The starting design was a nanobody (VHH) modelled against a MIP18 family-like domain-containing protein from candidate phyla bacteria.

Target sequence, possibly one domain of the protein: MNELQHKIEQALQTVYDPDFPVVDIYTLGLIYDITIEEQKIKVTMSFTTPACPMADYLIASVEGAVRLVAPEYEIAVEVTFDPMWNPRMIRDQDLQRMFE

Starting binder sequence: EVQLVESGGGLVQPGGSLTLSCAASGFTFSIYIMAWYRQAPGKKRELVAGINSKGRTLYADSVKGRFTISRDNAKNSVYLQMNSLRAEDTAVYYCAAWVLDYDYGQYLMYWGQGTLVTVSS

Predicted complex (target, then binder):
């Protein structure tokens, strides 16, 4: 499970928000949780804004990236804004500091 | 009403230098993060350099040590000094401005129209 989670995290680092292409969405902190069960993977994610016009594109991109590395799993993507995304969630410290 | 106008693009030989400029209007320039992005044919638009309202900078690894971003808040302008240019730097360069609204977790982002830089001998 730890190795599969690492592969999923790497795959998610290929996904970008076209409206905020500073970095990939994993480094940006938009992936809140990855839960791997017997034959199911649930990805909990958010957007930088609740009114994201690219929501369907991003959800499909996340599903596609996970399916590429885990084709045998049922994949579910859940969107949440609790908590709301904020710059402290950015995983790259140099980028995070740009918001200080 | 918001305008970002890039200039300074052109043809340059490998190893050469160019300075790109971006003149901004229609917003409160001093509070925005200013950035340069580039897009080569067939590639995704990528961040080149950014500079925040306090002067803190960020660079893509591919340009560190060769490019320098700066801003002049009195002139509402941001600059990209590009030195030691390579063929791989050939792209349309875009000025961008963004600010995060911390109260809502939202951002505002504006783009210029782009200026072409061609590095060829």

All structures were predicted, and each effect came from comparing computed interfaces, with nothing measured. Residue numbers run sequentially along each chain and follow no antibody scheme.

The binder's CDR1 and CDR2 sat against a helical stretch near the target's C terminus. Binder I33, N52 and L58 gathered around target M98, with N52 also hydrogen bonding to its backbone and L58 reaching target D94 and L95. Binder R56 lay against target R97, although both are positively charged.

In CDR3, binder W98 rested on target F99, L100 on target P87 and F99, and Q106 on target T49. Binder Y107 lay along the target loop residues D19 and F20 and hydrogen bonded to their backbone. Each mutant was made from, and compared with, the best design up to that point, called the reference.

## Mutant 1: position 98

Scoring W to A at position 98 suggested poorer binding to the target, so the starting design remained the reference. The tryptophan had leaned on target F99, whereas the alanine mutant could not be placed reliably. A lone methyl group probably offered too little nonpolar surface to this aromatic neighbour.

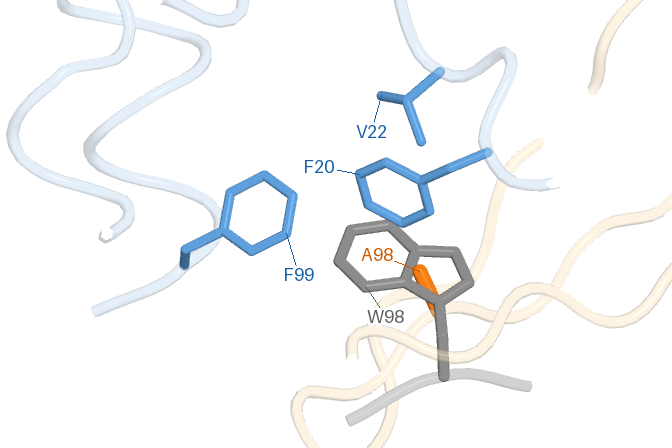
W to A at binder position 98, with the old side chain in gray, the new one in orange, and target F20, V22 and F99 in blue. Throughout, dashed lines are the polar contacts of just the one model drawn; only those that persist from model to model count as bonds in the text.

## Mutant 2: position 98

The mutant with W to V at position 98 was classified by the prediction as affinity-reducing and was set aside. Valine is hydrophobic and larger than alanine, yet again no dependable binding arrangement emerged. In this version of CDR3, it apparently could not stand in for the indole ring against target F99.

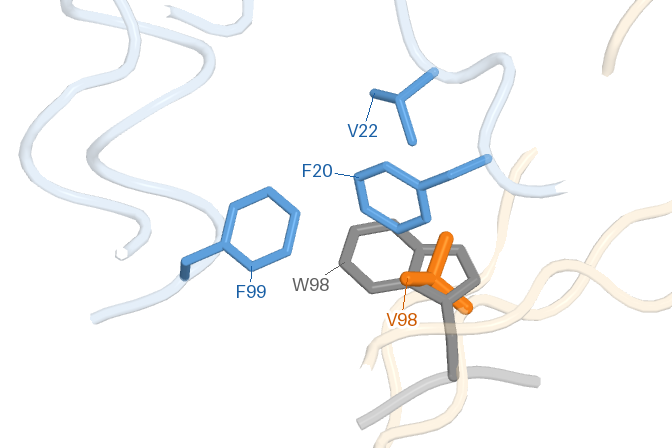
W to V at binder position 98, shown with target F20, V22 and F99.

## Mutant 3: position 50

When G to N at position 50 was introduced, the predicted complex was weaker, and glycine was kept. This CDR2 residue had only grazed target M98, and with asparagine the binder's placement became uncertain. Glycine has no side chain, so adding a polar one may have crowded the space beside the methionine.

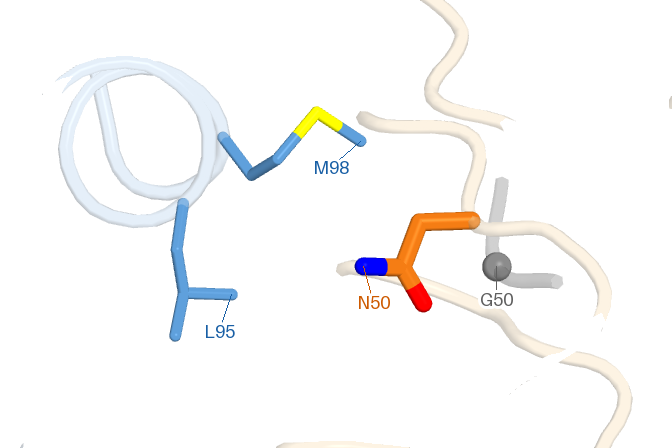
G to N at binder position 50, shown with target L95 and M98.

## Mutant 4: positions 56 and 107

Two substitutions were made to the binder: R to S at position 56 and Y to N at position 107. The computed outcome for binding was essentially no change, and neither was retained.

Serine removed the like-charge pairing with target R97, but also the packing against it, and only brushed target M98. Asparagine still touched target F20 and traded the backbone hydrogen bonds to target D19 and F20 for one to target T48. Binder Q106 also lost contact with target T49. Gains and losses may have cancelled.

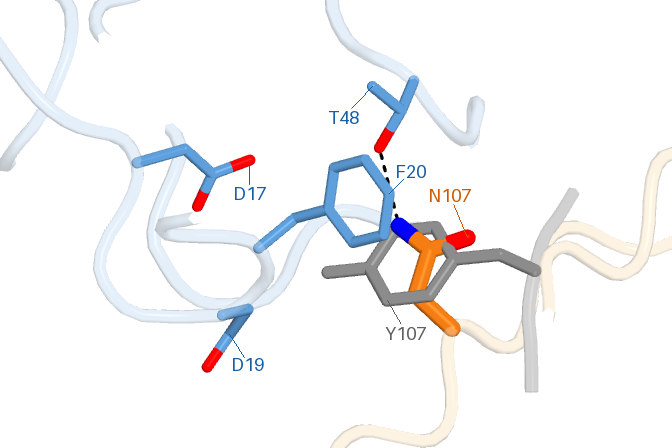
Y to N at binder position 107, shown with target D17, D19, F20 and T48.

## Mutant 5: position 107

The variant with Y to V at position 107 was predicted to bind about equally well, so the reference stood. Valine kept the contact with target F20 while giving up target D19 and the backbone hydrogen bonds. Tyrosine, asparagine and valine all touched F20, which suggested that this contact might matter more than those bonds. A hydrogen bond often yields little net energy, because both partners must first give up water.

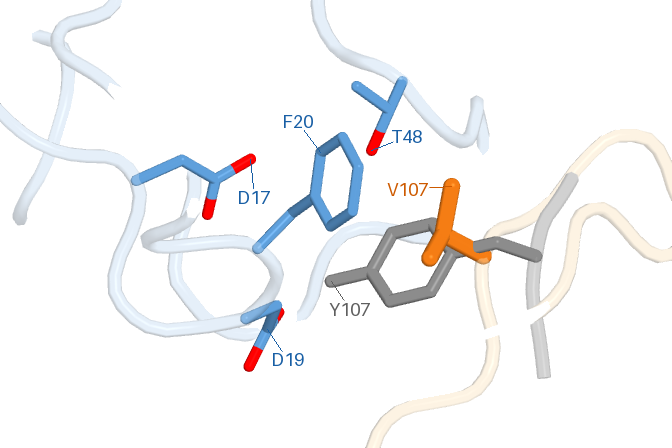
Y to V at binder position 107, shown with target D17, D19, F20 and T48.

## Mutant 6: position 52

The model suggested that N to V at position 52 left affinity far lower than before, and the substitution was dropped. Asparagine had both nestled against target M98 and hydrogen bonded to its backbone, while the valine mutant had no well-defined position on the target. Valine is similar in size but its side chain cannot hydrogen bond, so the loss of a polar anchor was a plausible cause.

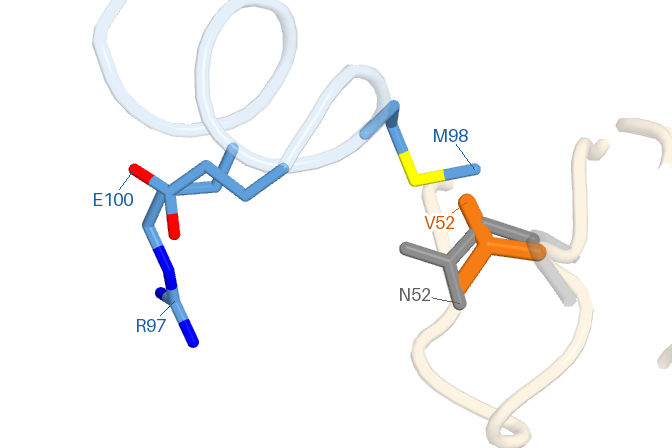
N to V at binder position 52, with the mutant laid onto the earlier design's pose beside target R97, M98 and E100.

## Mutant 7: position 98

Scoring W to G at position 98 suggested much poorer binding, and the reference was unchanged. The side chain that had met target F99 was gone, and the prediction settled on no trustworthy complex. Glycine also frees the backbone, so a looser CDR3 could explain why this loss was larger than with alanine or valine.

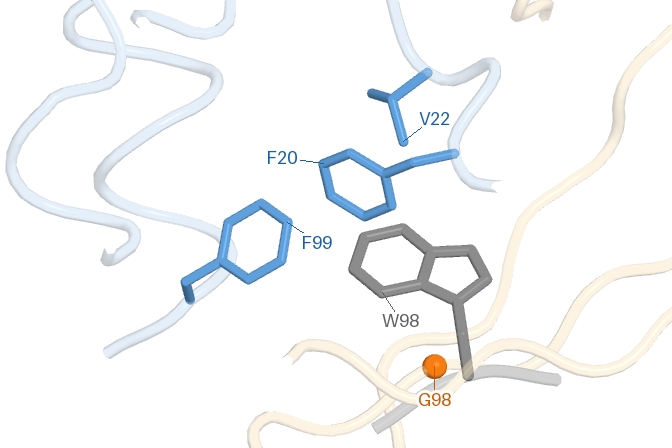
W to G at binder position 98, shown with target F20, V22 and F99.

## Mutant 8: positions 99 and 100

The mutant combining V to T at position 99 with L to Q at position 100 was classified as affinity-enhancing in the model and became the reference. Binder V99 had made no consistent contact, and threonine only skimmed target F99. Glutamine stayed against target F99 but lacked the leucine's contact with target P87. Farther along the loop, binder M109 gained a contact with target F20, while binder Q106 left target T49.

Both new side chains were more polar, and the changes at a distance suggested that CDR3 had settled differently on the target. Because the substitutions came together, neither could be credited alone.

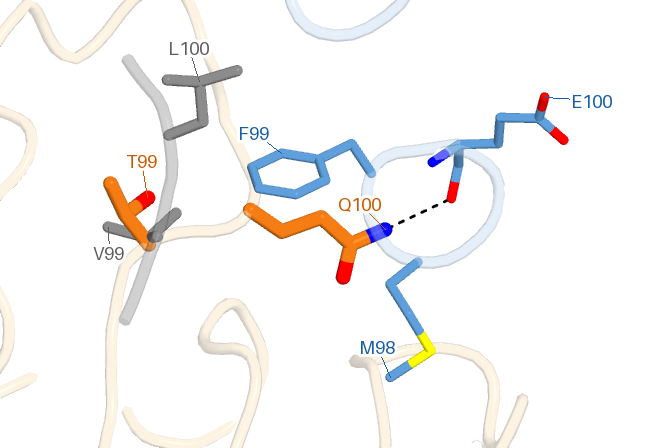
V to T at binder position 99 and L to Q at position 100, with the old binder laid onto the new pose beside target M98, F99 and E100.

## Mutant 9: position 98

When W to V at position 98 was introduced into this reference, the modelled complex was tighter, and the mutant became the reference in turn. Tryptophan had by now been touching target F20, V22 and F99, and valine reached the same residues. Elsewhere, binder Y107 lost a contact with target T48.

The contacts alone did not explain the gain. The same substitution had been unfavorable in mutant 2, before binder positions 99 and 100 changed, so the altered loop may have suited a compact hydrophobic side chain better than a bulky ring. A substitution's effect can reverse when its neighbours change.

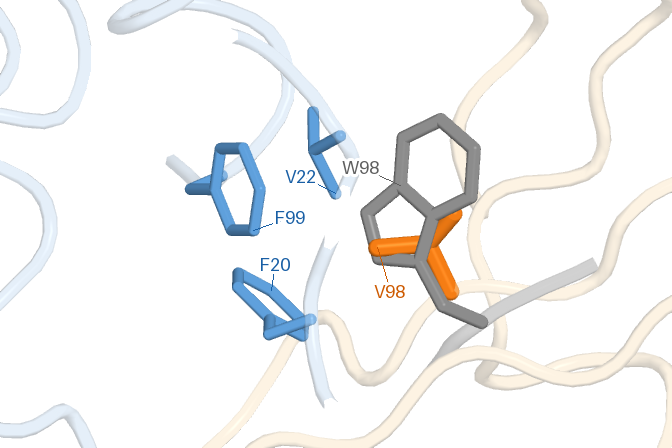
W to V at binder position 98, shown with target F20, V22 and F99.

## Mutant 10: position 109

The next substitution was M to N at position 109. The predicted outcome for binding was a steep decline, and it was not carried forward. Methionine had covered target F20, P21 and V22, whereas asparagine hydrogen bonded to the backbone of target D19 instead. Binder L58 also lost contact with target D94. The new bond apparently could not pay for uncovering a hydrophobic patch.

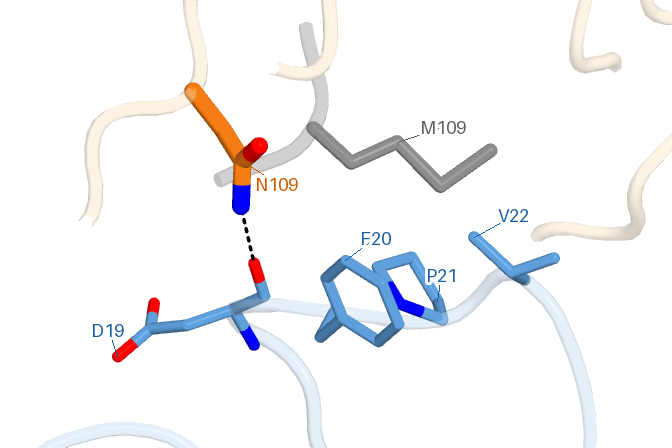
M to N at binder position 109, shown with target D19, F20, P21 and V22.

## Mutant 11: position 109

The variant with M to F at position 109 was expected to bind the target better and took over as the reference. Phenylalanine lay against target F20, P21 and V22, just as methionine had, so the difference was probably in the quality of the fit. A flat aromatic ring stacks well against proline and other rings, and it has less flexibility to lose on binding than methionine does.

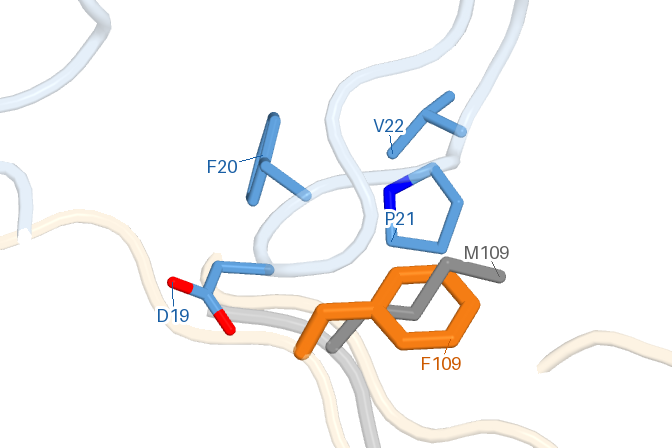
M to F at binder position 109, shown with target D19, F20, P21 and V22.

## Mutant 12: position 101

The model suggested that D to S at position 101 left affinity about where it was, so aspartate stayed. It had made only glancing contact with target F99, and serine had no lasting contact at all. The negative charge at this edge of the interface seemed to contribute little.

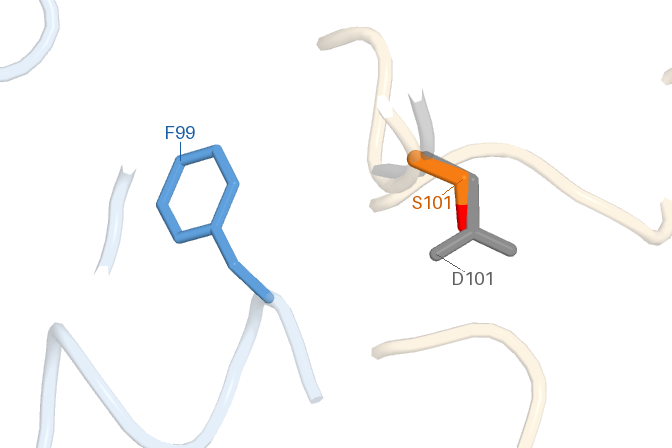
D to S at binder position 101, shown with target F99.

## Mutant 13: position 106

Scoring Q to K at position 106 suggested essentially unchanged binding, and glutamine was retained. In this reference it no longer engaged the target steadily, and neither did lysine. Both long polar side chains probably faced solvent, where an added charge is easily accommodated.

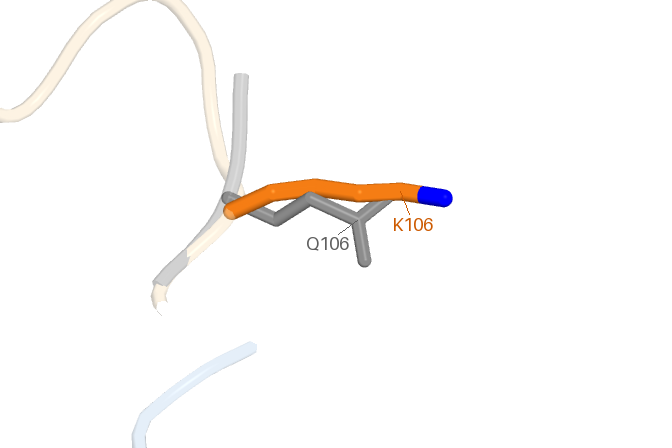
Q to K at binder position 106, with no target residue near enough to be drawn.

## Mutant 14: position 52

The mutant with N to H at position 52 was classified by the prediction as strongly affinity-reducing and was discarded. Asparagine had held target M98 through packing and a backbone hydrogen bond, but with histidine no credible docking was found. Histidine can form hydrogen bonds, though its ring is larger and presents them at different angles. Together with the valine result, this suggested that the site needed both the size and the bonding geometry of asparagine.

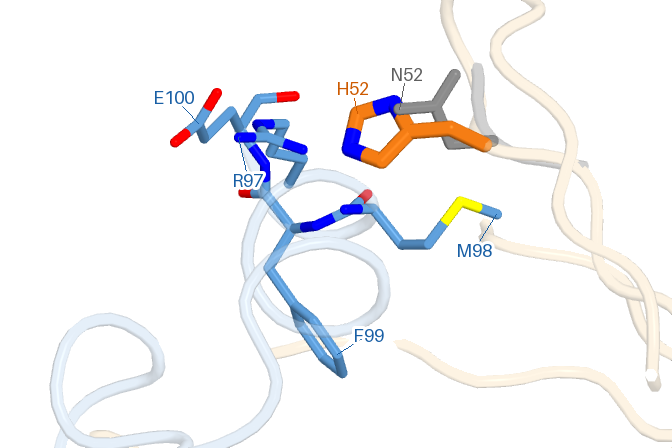
N to H at binder position 52, with the mutant laid onto the earlier design's pose beside target R97, M98, F99 and E100.

## Mutant 15: position 109

When F to V at position 109 was introduced, the computed complex was weaker, so phenylalanine remained. Valine still met target F20 and P21 but fell short of target V22. Nonpolar character alone seemed insufficient here, since the side chain apparently also had to span the patch.

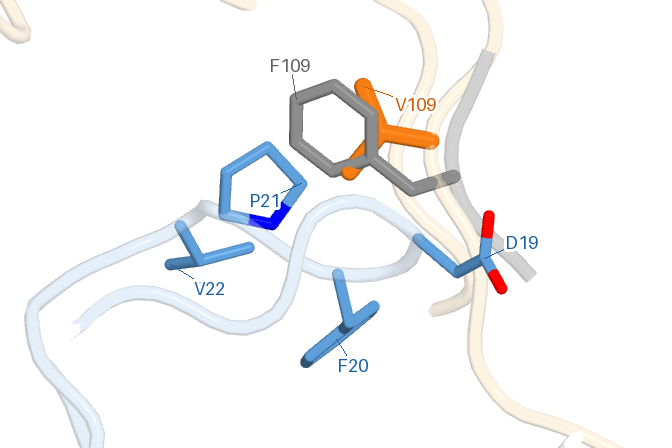
F to V at binder position 109, shown with target D19, F20, P21 and V22.

## Mutant 16: position 100

The binder was changed by Q to E at position 100. The predicted outcome for binding was no real difference, and the reference kept glutamine. Glutamate preserved the packing against target F99 but lost the hydrogen bond to the backbone of target E100, consistent with its lack of an amide donor. Binder K54 gained a hydrogen bond to that same residue's backbone, which may have compensated.

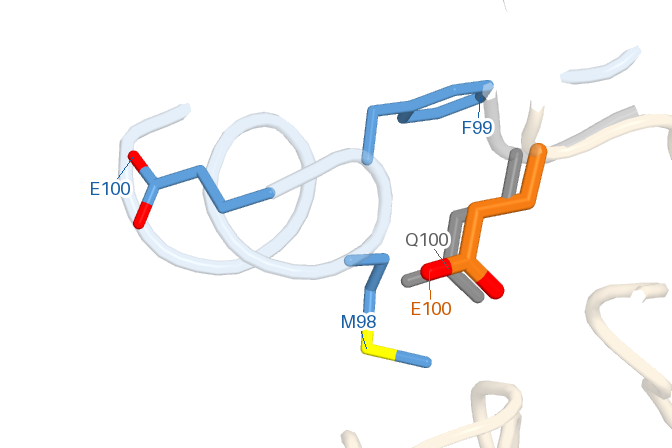
Q to E at binder position 100, shown with target M98, F99 and E100.

## Mutant 17: positions 51 and 58

The variant with I to V at position 51 and L to D at position 58 was predicted to bind far worse, and neither substitution was kept. Either residue at binder position 51 made only marginal contact with target M98. At position 58, leucine had lain across target D94, L95 and M98, while aspartate lost L95 and brought its negative charge close to D94. Repulsion and lost hydrophobic packing were the likelier explanation, although the two substitutions were not tested separately.

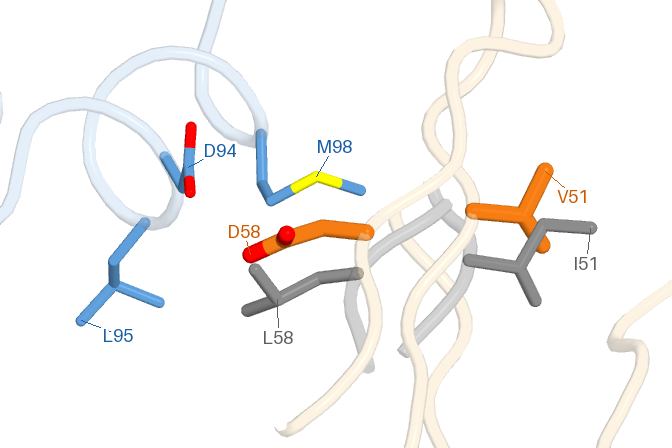
I to V at binder position 51 and L to D at position 58, shown with target D94, L95 and M98.

## The best design and what the target favored

The best design overall was mutant 11, which had a confidently modelled interface and far better predicted binding than the start. It carried W to V at position 98, V to T at position 99, L to Q at position 100 and M to F at position 109.

Final binder sequence: EVQLVESGGGLVQPGGSLTLSCAASGFTFSIYIMAWYRQAPGKKRELVAGINSKGRTLYADSVKGRFTISRDNAKNSVYLQMNSLRAEDTAVYYCAAVTQDYDYGQYLFYWGQGTLVTVSS

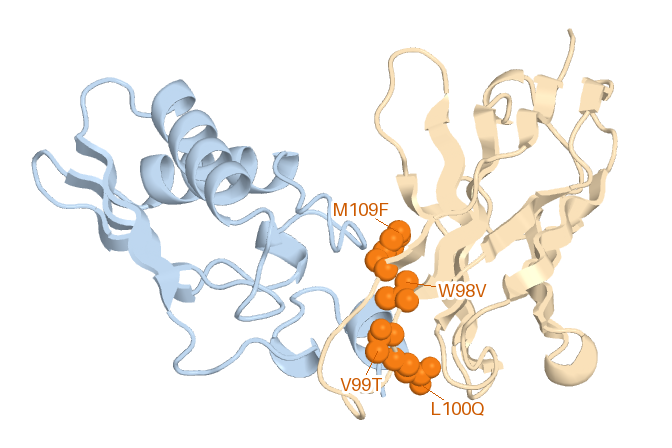
The whole final complex, with the target in pale blue, the binder in pale orange, and the side chains that differ from the start as orange spheres.

The predictions favored a binder that covered two largely hydrophobic parts of the target. At the helical stretch around target M98 and F99, they favored asparagine at binder position 52 for its backbone hydrogen bond, glycine at 50 and, most likely, a nonpolar residue such as leucine at 58. Binder I33 and Q100 added packing there, and the pair T99 and Q100 was preferred to its more hydrophobic predecessor.

At the target loop of F20, P21 and V22, the predictions favored a large hydrophobic side chain at binder position 109, with phenylalanine the best of those tried. Valine at binder position 98 bridged target F20 and F99, but was preferred only alongside binder T99 and Q100. The framework also took part, with binder Y37 hydrogen bonding to the backbone of target V22 and binder W111 resting on target P21.

Binder positions 56, 101, 106 and 107 tolerated the substitutions tried. The choices to avoid, according to the predictions, were replacing the binder's asparagine at 52, enlarging 50, cutting 98 down to alanine or glycine, putting a small or polar side chain at 109 and, probably, placing a negative charge at 58 beside target D94.